# Antibody Fv designs against a YhcH/YjgK/YiaL family protein

The target was a YhcH/YjgK/YiaL family protein from *Sunxiuqinia elliptica*.

Target sequence: MGIAQQWFHSQEFNEQLNVQPHPSINIDQFYAHVHRFPEWWQSVFEFLKSDFSSLKPGRYPLVGDQVFAMISTYETRTKSASKWEAHRQFIDLQLVLVGSEMMGLLPLNKAVKPEEYDEAKDLQFFEEQPGEYFQAAPNYFFVFFPEDVHRPGLQVEGATSVKKLVIKLAVSND

Starting Fv, numbered sequentially along each chain: VH: EVQLQESGPSLVKPSQTLSLTCSVTGDSVTKHGWNWIRKFPGNKLEYMGYIHYLGLTAYNPSLESRISITRDTSKNQYYLQLNSVTTEDTATYFCARDSGPSYLAYWGQGTTLTVSS VL: QAVVTQESALTTSPGETVTLTCRSSTGAVTNLDYLNWVQEKPDHLFTGLIGGPSKRFPGVPARFSGSLIGDKAALTITGAQTEDEAIYFCALWLDSHYVFGGGTKLTVL

The predicted pose of the binder on its target:
């Protein structure tokens, strides 16, 4: 068992959390980024322990431009109205606060049919293709690195309203 | 029972900065959310923004370049600053506290500001 | 730019039931739009009445009730009283801030 796996299951790390990390998280990448930018993740975990669910939708800086929280509300969408997406400049931490949605996940090295990357939006879309799907609900947060192609906001059983937290963390400070 | 009282100048010249204070009694600014709303002549209400008890702020995008909402926990006050005012900023300004998750339950009496040369 | 629309004026009589509506240009009003109903009486006396679709704030008379009807939010006053003569605003949290309706002036004759 490697050091990242030992850290991820350690009491020291888990005592920082008030919501559970989803099993799909890439543990090696998570360990690396947490230990490269420990002050950023300390701010994130302190935020997650706070009563952030009482914040209104909007954008809230946590650490300059490098770490910020976004809270939004939306209706869940069908697969035909949704595309796979990836980011290059930011990591996503995603936590559903109200409601539920299906969350698709696909490794970048297995993703096909990429569209052109939009640098201004930090966004690359991918056309319809198979992937793994998870139901996202309030008890678990996901973390998507640039290598994680994801498909959020999908209907579980028809269109429903969702309130979601997305924390963006810069991949690097360079 | 929570009480909110706005105070500040009643007249400000164009291009100056408006600064208003909301004094809070019966509750603490370290709890809840604390809002600023204004009412224009002609009865139109405009939400300006708020400061959450975590110290985080959200602003109306139309004001974002000019507005700042801050607090002083030792004085139990929160503040509105609006830069570069024009005659279009003439309004009655209200502070308000959230109730429950984010609802405008308790309002101050308002303070009227005129922007005129 | 989102617009919240309300009736400009309504007239009722004591004892009657009256319903005020609130509509968003962005679509149907939902439980996640942070619906507010507030009452303004003379000299800028604002009081919150209802938050969410139907939750009355403490001290608000039981004759005031809120609901969602079709795509709109509704404030119903069952058995209107003369002191209910006021301007009623709704507000919805759209994107990053509240957007207020134009207000409904309720006259009770």
């Amino acid at each position: 068992m490697g050091i990242a796996q030992q850290w991820f299951h350690s009491q020291e790390f888990n005592e920082q959390l008030n919501v559970q990390p989803h099993p799909s998280i890439n543990i090696d990448q998570f360990y690396a980024h947490v230990h490269r930018f420990p002050e950023w993740w300390q701010s994130v975990f302190e935020f997650l322990k706070s009563d952030f669910s009482s914040l209104k939708p909007g954008r809230y800086p946590l650490v300059g431009d490098q770490v910020f929280a976004m809270i939004s509300t939306y209706e869940t969408r069908t697969k035909s109205a949704s595309k796979w997406e990836a980011h290059r400049q930011f990591i996503d931490l995603q936590l559903v606060l109200v409601g539920s949605e299906m969350m698709g996940l696909l490794p970048l090295n297995k993703a096909v049919k990429p569209e052109e990357y939009d640098e201004a939006k930090d966004l690359q879309f991918f056309e319809e293709q198979p992937g793994e799907y998870f139901q996202a609900a309030p008890n678990y947060f996901f973390v998507f690195f640039p290598e994680d192609v994801h498909r959020p906001g999908l209907q579980v059983e028809g269109a429903t309203s969702v309130k979601k937290l997305v924390i963006k963390l810069a991949v690097s400070n360079d | 029972e929570v009480q909110l009282q706005e105070s500040g100048p009643s007249l400000v010249k164009p291009s100056q900065t408006l600064s208003l204070t909301c004094s809070v009694t019966g509750d603490s600014v370290t709890k809840h959310g604390w809002n600023w709303i204004r009412k224009f002549p002609g009865n139109k209400l405009e939400y300006m923004g708020y400061i959450h008890y975590l110290g985080l702020t959200a602003y109306n995008p139309s004001l974002e370049s000019r507005i700042s909402i801050t607090r002083d926990t030792s004085k139990n006050q929160y503040y509105l600053q609006l830069n570069s005012v024009t005659t279009e900023d003439t309004a009655t300004y209200f502070c308000a506290r959230d109730s429950g998750p984010s609802y405008l339950a308790y309002w101050g009496q308002g303070t009227t500001l005129t922007v005129s040369s | 730019q989102a617009v919240v629309t309300q009736e400009s004026a309504l007239t009722t009589s004591p004892g009657e039931t009256v319903t005020l509506t609130c509509r968003s240009s962005t679509g149907a009003v939902t439980n996640l739009d942070y619906l507010n109903w507030v009452q303004e009486k003379p000299d800028h006396l604002f009081t919150g009445l209802i938050g969410g679709p139907s939750k009355r704030f403490p001290g608000v008379p039981a004759r005031f009730s809120g609901s969602l009807i079709g795509d709109k939010a509704a404030l119903t006053i069952t058995g209107a009283q003369t002191e209910d003569e006021a301007i009623y605003f709704c507000a919805l949290w759209l994107d990053s801030h509240y957007v207020f309706g134009g207000g409904t002036k309720l006259t009770v004759l």

All structures and binding outcomes were computed rather than measured.

## H:L54I/L:L32G

The predicted affinity conferred by H:L54I/L:L32G roughly equalled that of the parent sequence, which was kept (H: and L: mark the antibody chains; unprefixed residues are the target's). In CDR-H2, isoleucine added D51 and L55 to leucine's contact with S50. In CDR-L1, glycine gave up packing against T73, S161 and V162. Gain and loss may have cancelled.

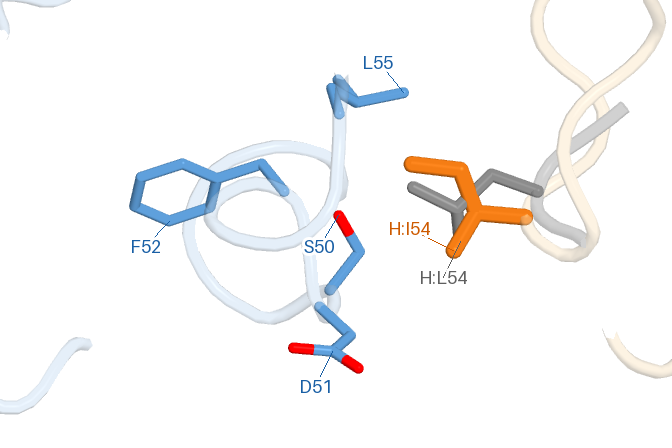
H:L54I near S50, D51, F52 and L55, with the old side chain gray, the new one orange and target residues blue. Only one of the repeated predictions is pictured each time, with dashes for its possible hydrogen bonds; only those that persist from model to model count as bonds in the text.

## H:S102E

Binding-wise, the H:S102E variant was predicted to be essentially unchanged, and it was not adopted. This CDR-H3 serine had rested against K56. Glutamate could in principle pair with that lysine, but it made no lasting target contact.

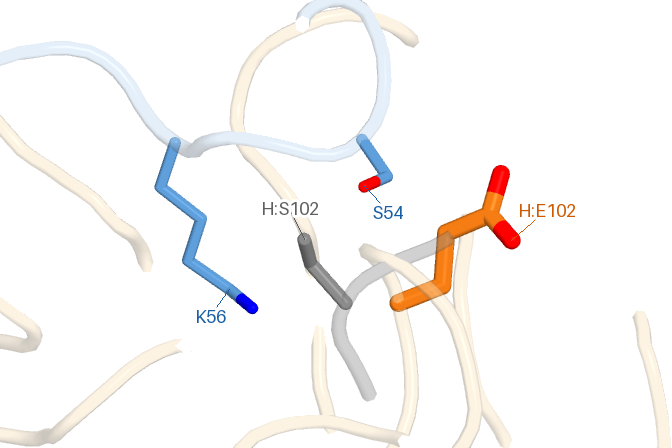
H:S102E beside S54 and K56.

## H:Y50W/H:L56Q/L:T30S

The change H:Y50W/H:L56Q/L:T30S greatly loosened the predicted hold, leaving no reliable pose. In CDR-H2, H:Y50 had hydrogen-bonded to Y60 and the K56 backbone, while H:L56 lay against F47, L55 and Y60. Losing the hydroxyl or putting polar glutamine on that hydrophobic patch seemed likelier causes than trimming peripheral L:T30.

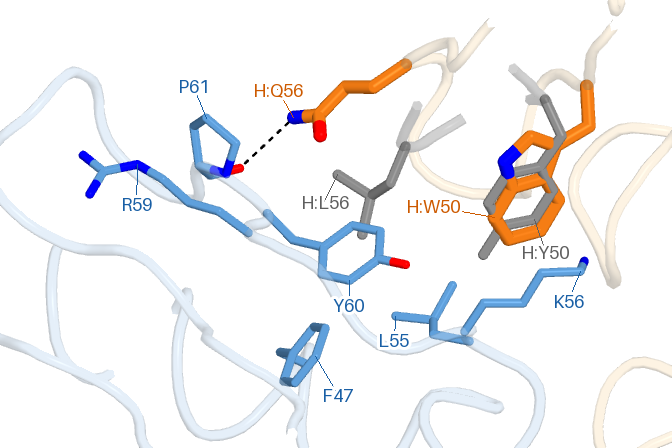
H:L56Q and H:Y50W among F47, L55, K56, R59, Y60 and P61.

## H:Y50F/H:L54S/L:D95F

The affinity predicted for H:Y50F/H:L54S/L:D95F fell far below the parent sequence's, with no dependable placement. Phenylalanine lacked H:Y50's hydrogen-bonding hydroxyl, serine shortened the side chain against S50, and CDR-L3 gained a bulky ring where aspartate had grazed P57 and G58. Their effects could not be separated.

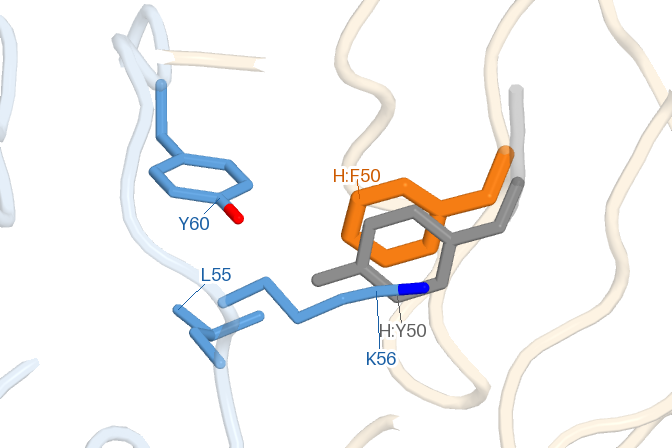
H:Y50F with L55, K56 and Y60.

## H:G33S

In predicted binding, H:G33S was an improvement, and it became the parent sequence. Neither residue at this CDR-H1 position steadily touched the target. Packing on K56 shifted from H:Y50 to L:Y34, so the benefit was presumably indirect, perhaps from a less flexible loop.

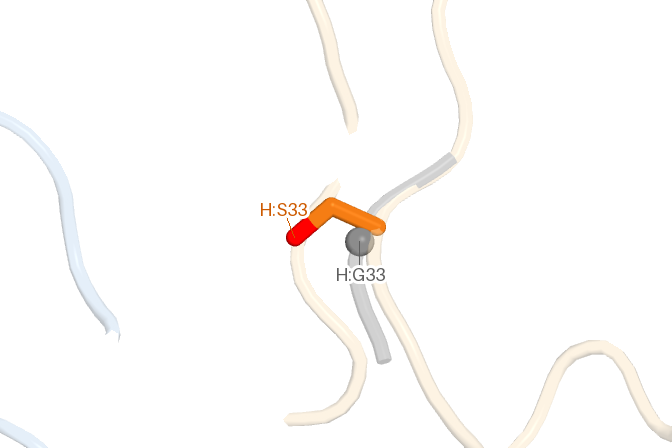
H:G33S, with no target residue close enough to draw.

## L:L32V

With L:L32V, the modelled hold was looser. Leucine had spanned the strand residues T73, V98, S161 and V162, whereas shorter valine reached only T73 and S161. Lost reach was a plausible cause, though glycine had been tolerated here alongside H:L54I.

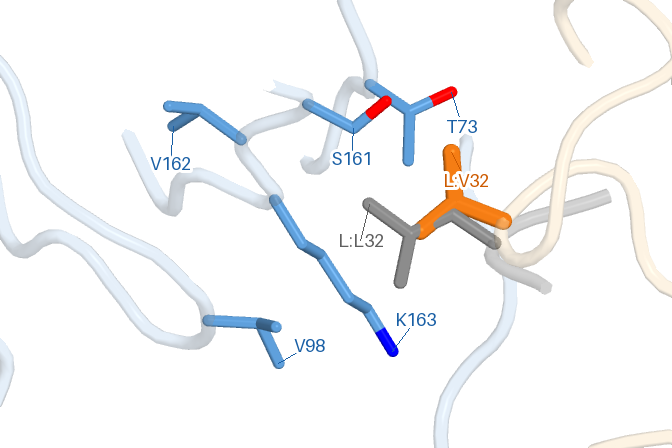
L:L32V facing T73, V98, S161, V162 and K163.

## H:L54R/L:L32Y

The expected affinity of H:L54R/L:L32Y trailed the parent sequence's badly, and the pose became uncertain. One leucine, against S50, became long and charged; the other, against the strands around V162, became aromatic. Either replacement may have been too bulky.

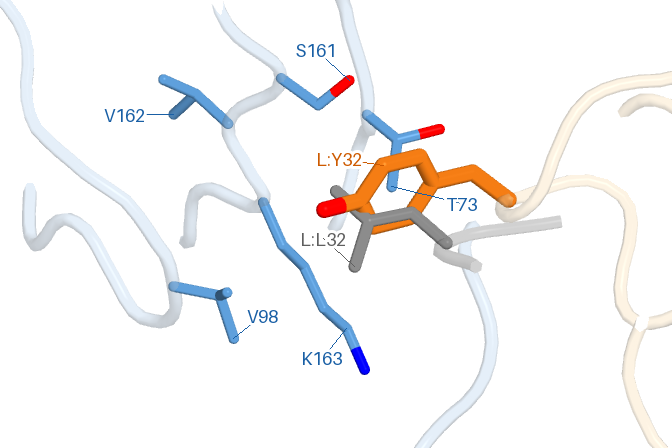
L:L32Y with T73, V98, S161, V162 and K163.

## L:Y98S

Binding was predicted to be impaired by L:Y98S. The CDR-L3 tyrosine had packed against K56, and serine made no steady contact. L:Y34 also lost K56. New contacts to the lysine from H:N35, H:Y50 and H:S102 apparently could not replace those two rings.

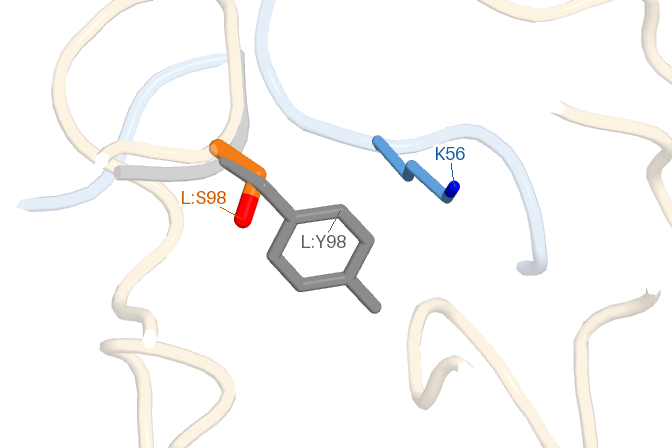
L:Y98S next to K56.

## L:Y34V/L:S96R

The change L:Y34V/L:S96R made the computed hold much looser, with no trustworthy pose. L:Y34 in CDR-L1 had packed on K56 and P57 and hydrogen-bonded to K163, a combination beyond valine's reach and chemistry. Arginine, replacing a CDR-L3 serine that skimmed P57 and G58, may have added unwelcome positive charge near these lysines.

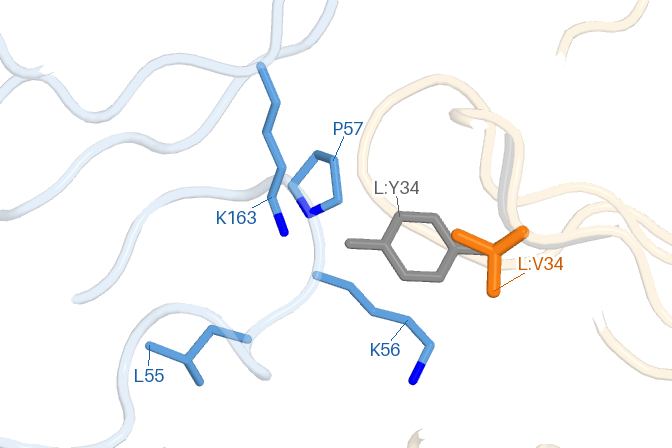
L:Y34V laid onto the earlier design's pose, with L55, K56, P57 and K163.

## H:L56P

The predicted affinity conferred by H:L56P was far below that of the parent sequence. Proline still touched L55 and Y60, and neighbouring H:A58 lost Y60. That small difference hardly explained the drop; proline's constrained backbone may have distorted CDR-H2.

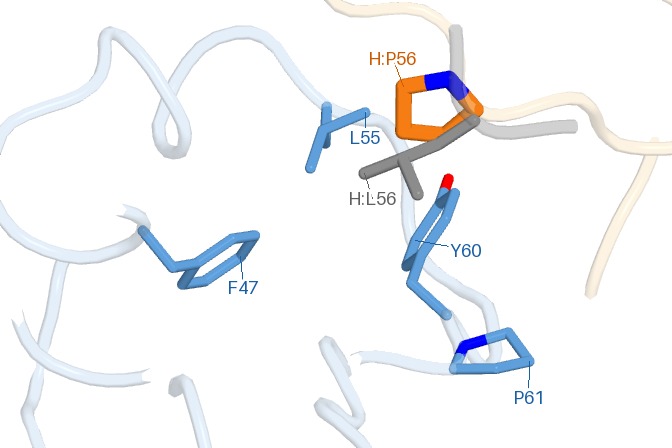
H:L56P near F47, L55, Y60 and P61.

## H:Y53V/H:D98R

Binding-wise, H:Y53V/H:D98R was predicted to be severely impaired and could not be placed reliably. Valine removed CDR-H2 hydrogen bonds to D51 and S54. Arginine reversed the CDR-H3 charge that had formed a salt bridge with K56, making repulsion a likely contributor.

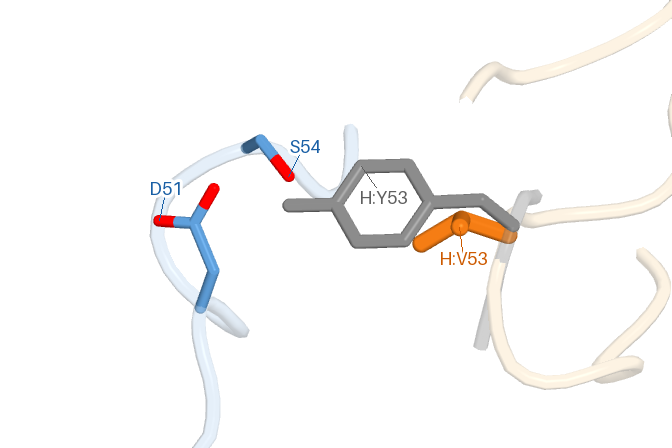
H:Y53V laid onto the earlier design's pose, with D51 and S54.

## H:Y50F/H:D98E

Under H:Y50F/H:D98E, the predicted hold loosened. Glutamate kept the K56 salt bridge, while phenylalanine traded hydrogen bonds to Y60 and the K56 backbone for packing on L55 and Y60. This pointed to the missing hydroxyl, although the longer acid may also have contributed.

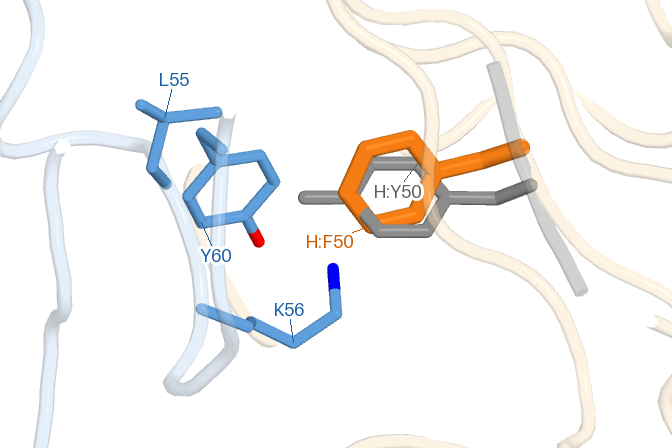
H:Y50F beside L55, K56 and Y60.

## H:S102T/L:S96A

The modelled affinity of H:S102T/L:S96A about matched that of the parent sequence, which stayed in place. Like the serines they replaced, threonine only brushed S54 and K56, and alanine only brushed P57 and G58. These marginal sites seemed indifferent to small changes.

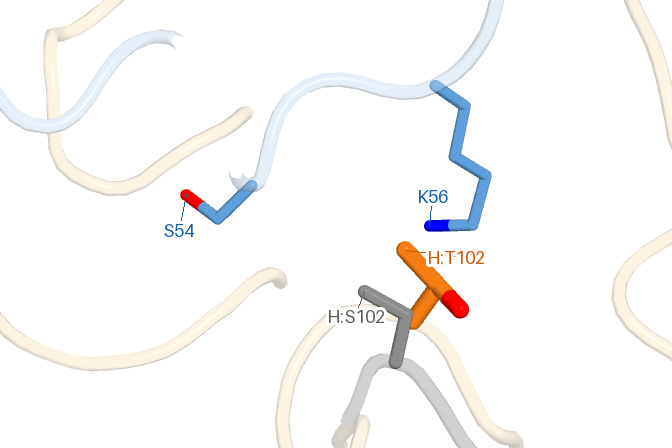
H:S102T near S54 and K56.

## H:H52Y/H:L56I/L:D95W

Predicted binding was heavily impaired for H:H52Y/H:L56I/L:D95W, and no convincing pose emerged. In CDR-H2, H:H52 had hydrogen-bonded to S54 and packed on L55, beside H:L56 on L55 and Y60. A larger ring, altered branching or tryptophan near P57 and G58 could each have spoiled the fit.

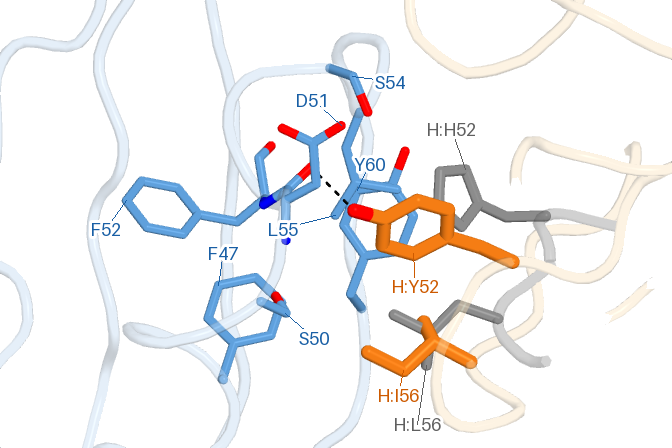
H:H52Y and H:L56I with F47, S50, D51, F52, S54, L55 and Y60.

## H:T30S/H:L56F

The change H:T30S/H:L56F tightened the predicted hold and gave the new parent sequence. Phenylalanine kept leucine's contacts with L55 and Y60 and extended to L62 and the helix residue F47. Position H:30 in CDR-H1 made no steady contact either way, so fuller hydrophobic coverage was the likelier explanation, though it was not tested alone.

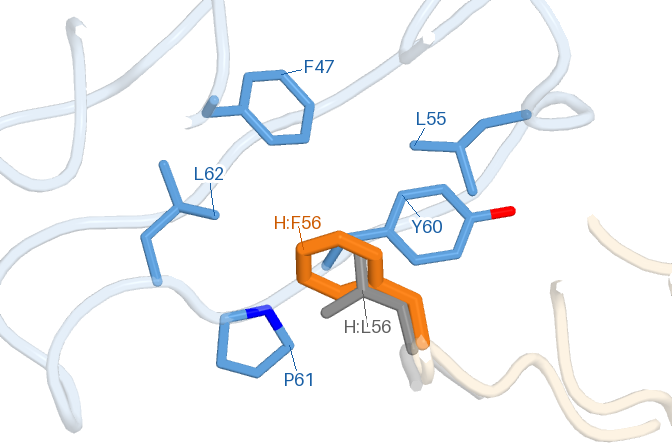
H:L56F among F47, L55, Y60, P61 and L62.

## H:Y53K/H:A58L/H:S102G

The predicted affinity conferred by H:Y53K/H:A58L/H:S102G exceeded that of the parent sequence, and all three mutations were carried forward. Lysine exchanged tyrosine's hydrogen bonds to D51 and S54 for a salt bridge with D51. Leucine, also in CDR-H2, added G58 to alanine's contact with Y60. Glycine formed a backbone hydrogen bond to K56 where serine had lacked steady contact. Any of these could have helped.

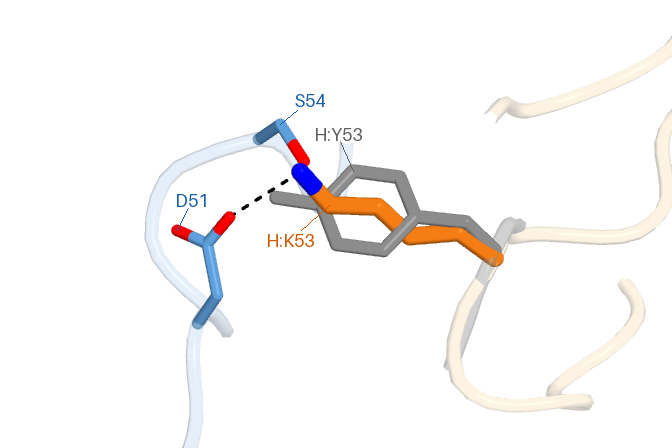
H:Y53K beside D51 and S54.

## H:L54I/H:T57K/L:Y34D

Binding-wise, H:L54I/H:T57K/L:Y34D was modelled as about unchanged, so the parent sequence was retained. Isoleucine swapped S50 and F52 for D51 and L55, and H:K57, like threonine, only grazed Y60. Aspartate lost tyrosine's contacts with P57 and K163 but formed a salt bridge with K56, which also gained a hydrogen bond from L:Y98. Those polar gains may have offset the missing ring.

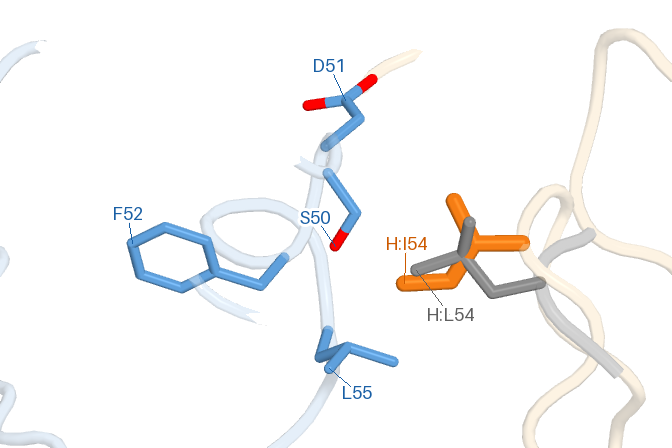
H:L54I with S50, D51, F52 and L55.

## The resulting design and what the predictions favored

The best design carried H:T30S/H:G33S/H:Y53K/H:L56F/H:A58L/H:S102G. It had a confidently modelled interface and was predicted to bind far better than the starting Fv.

Final sequence: VH: EVQLQESGPSLVKPSQTLSLTCSVTGDSVSKHSWNWIRKFPGNKLEYMGYIHKLGFTLYNPSLESRISITRDTSKNQYYLQLNSVTTEDTATYFCARDSGPGYLAYWGQGTTLTVSS VL: QAVVTQESALTTSPGETVTLTCRSSTGAVTNLDYLNWVQEKPDHLFTGLIGGPSKRFPGVPARFSGSLIGDKAALTITGAQTEDEAIYFCALWLDSHYVFGGGTKLTVL

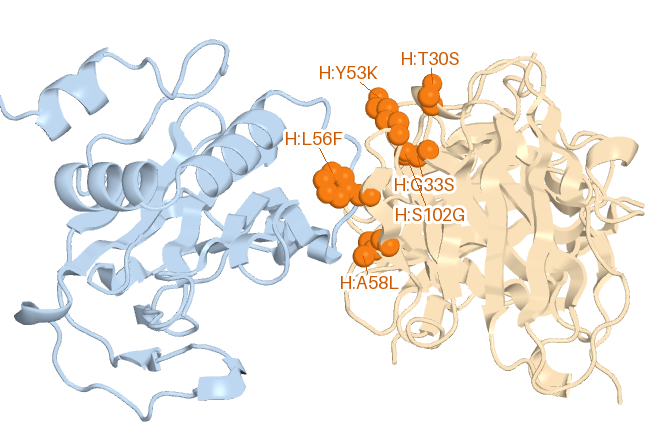
The whole final complex, with the target pale blue, the binder pale orange and side chains that differ from the start as orange spheres.

The predictions favored surrounding the target's loop residue K56 with an acid at H:98, a backbone hydrogen bond from H:G102, and aromatic rings at H:Y50, L:Y34, L:W93 and L:Y98. H:Y50 appeared to need its hydroxyl, while aspartate at L:34 was tolerated in one combination. L:W93 also engaged P57 but was never varied.

On the hydrophobic patch of F47, L55, Y60 and L62, the best design used phenylalanine at H:56, with leucine at H:58 also covering Y60. Along the loop, it paired lysine at H:53 with D51, histidine at H:52 with S54, and leucine at H:54 with S50 and F52. Leucine was preferred to valine at L:32 against the target's strands, and serine to glycine at H:33, outside the contact surface.

The clearest mutations to avoid, each predicted to weaken binding on its own, were H:L56P, L:L32V and L:Y98S. Replacing H:Y50, reversing the charge at H:98, and putting bulky residues at L:32, L:95 or L:96 were also disfavored, but only on evidence from combined mutations.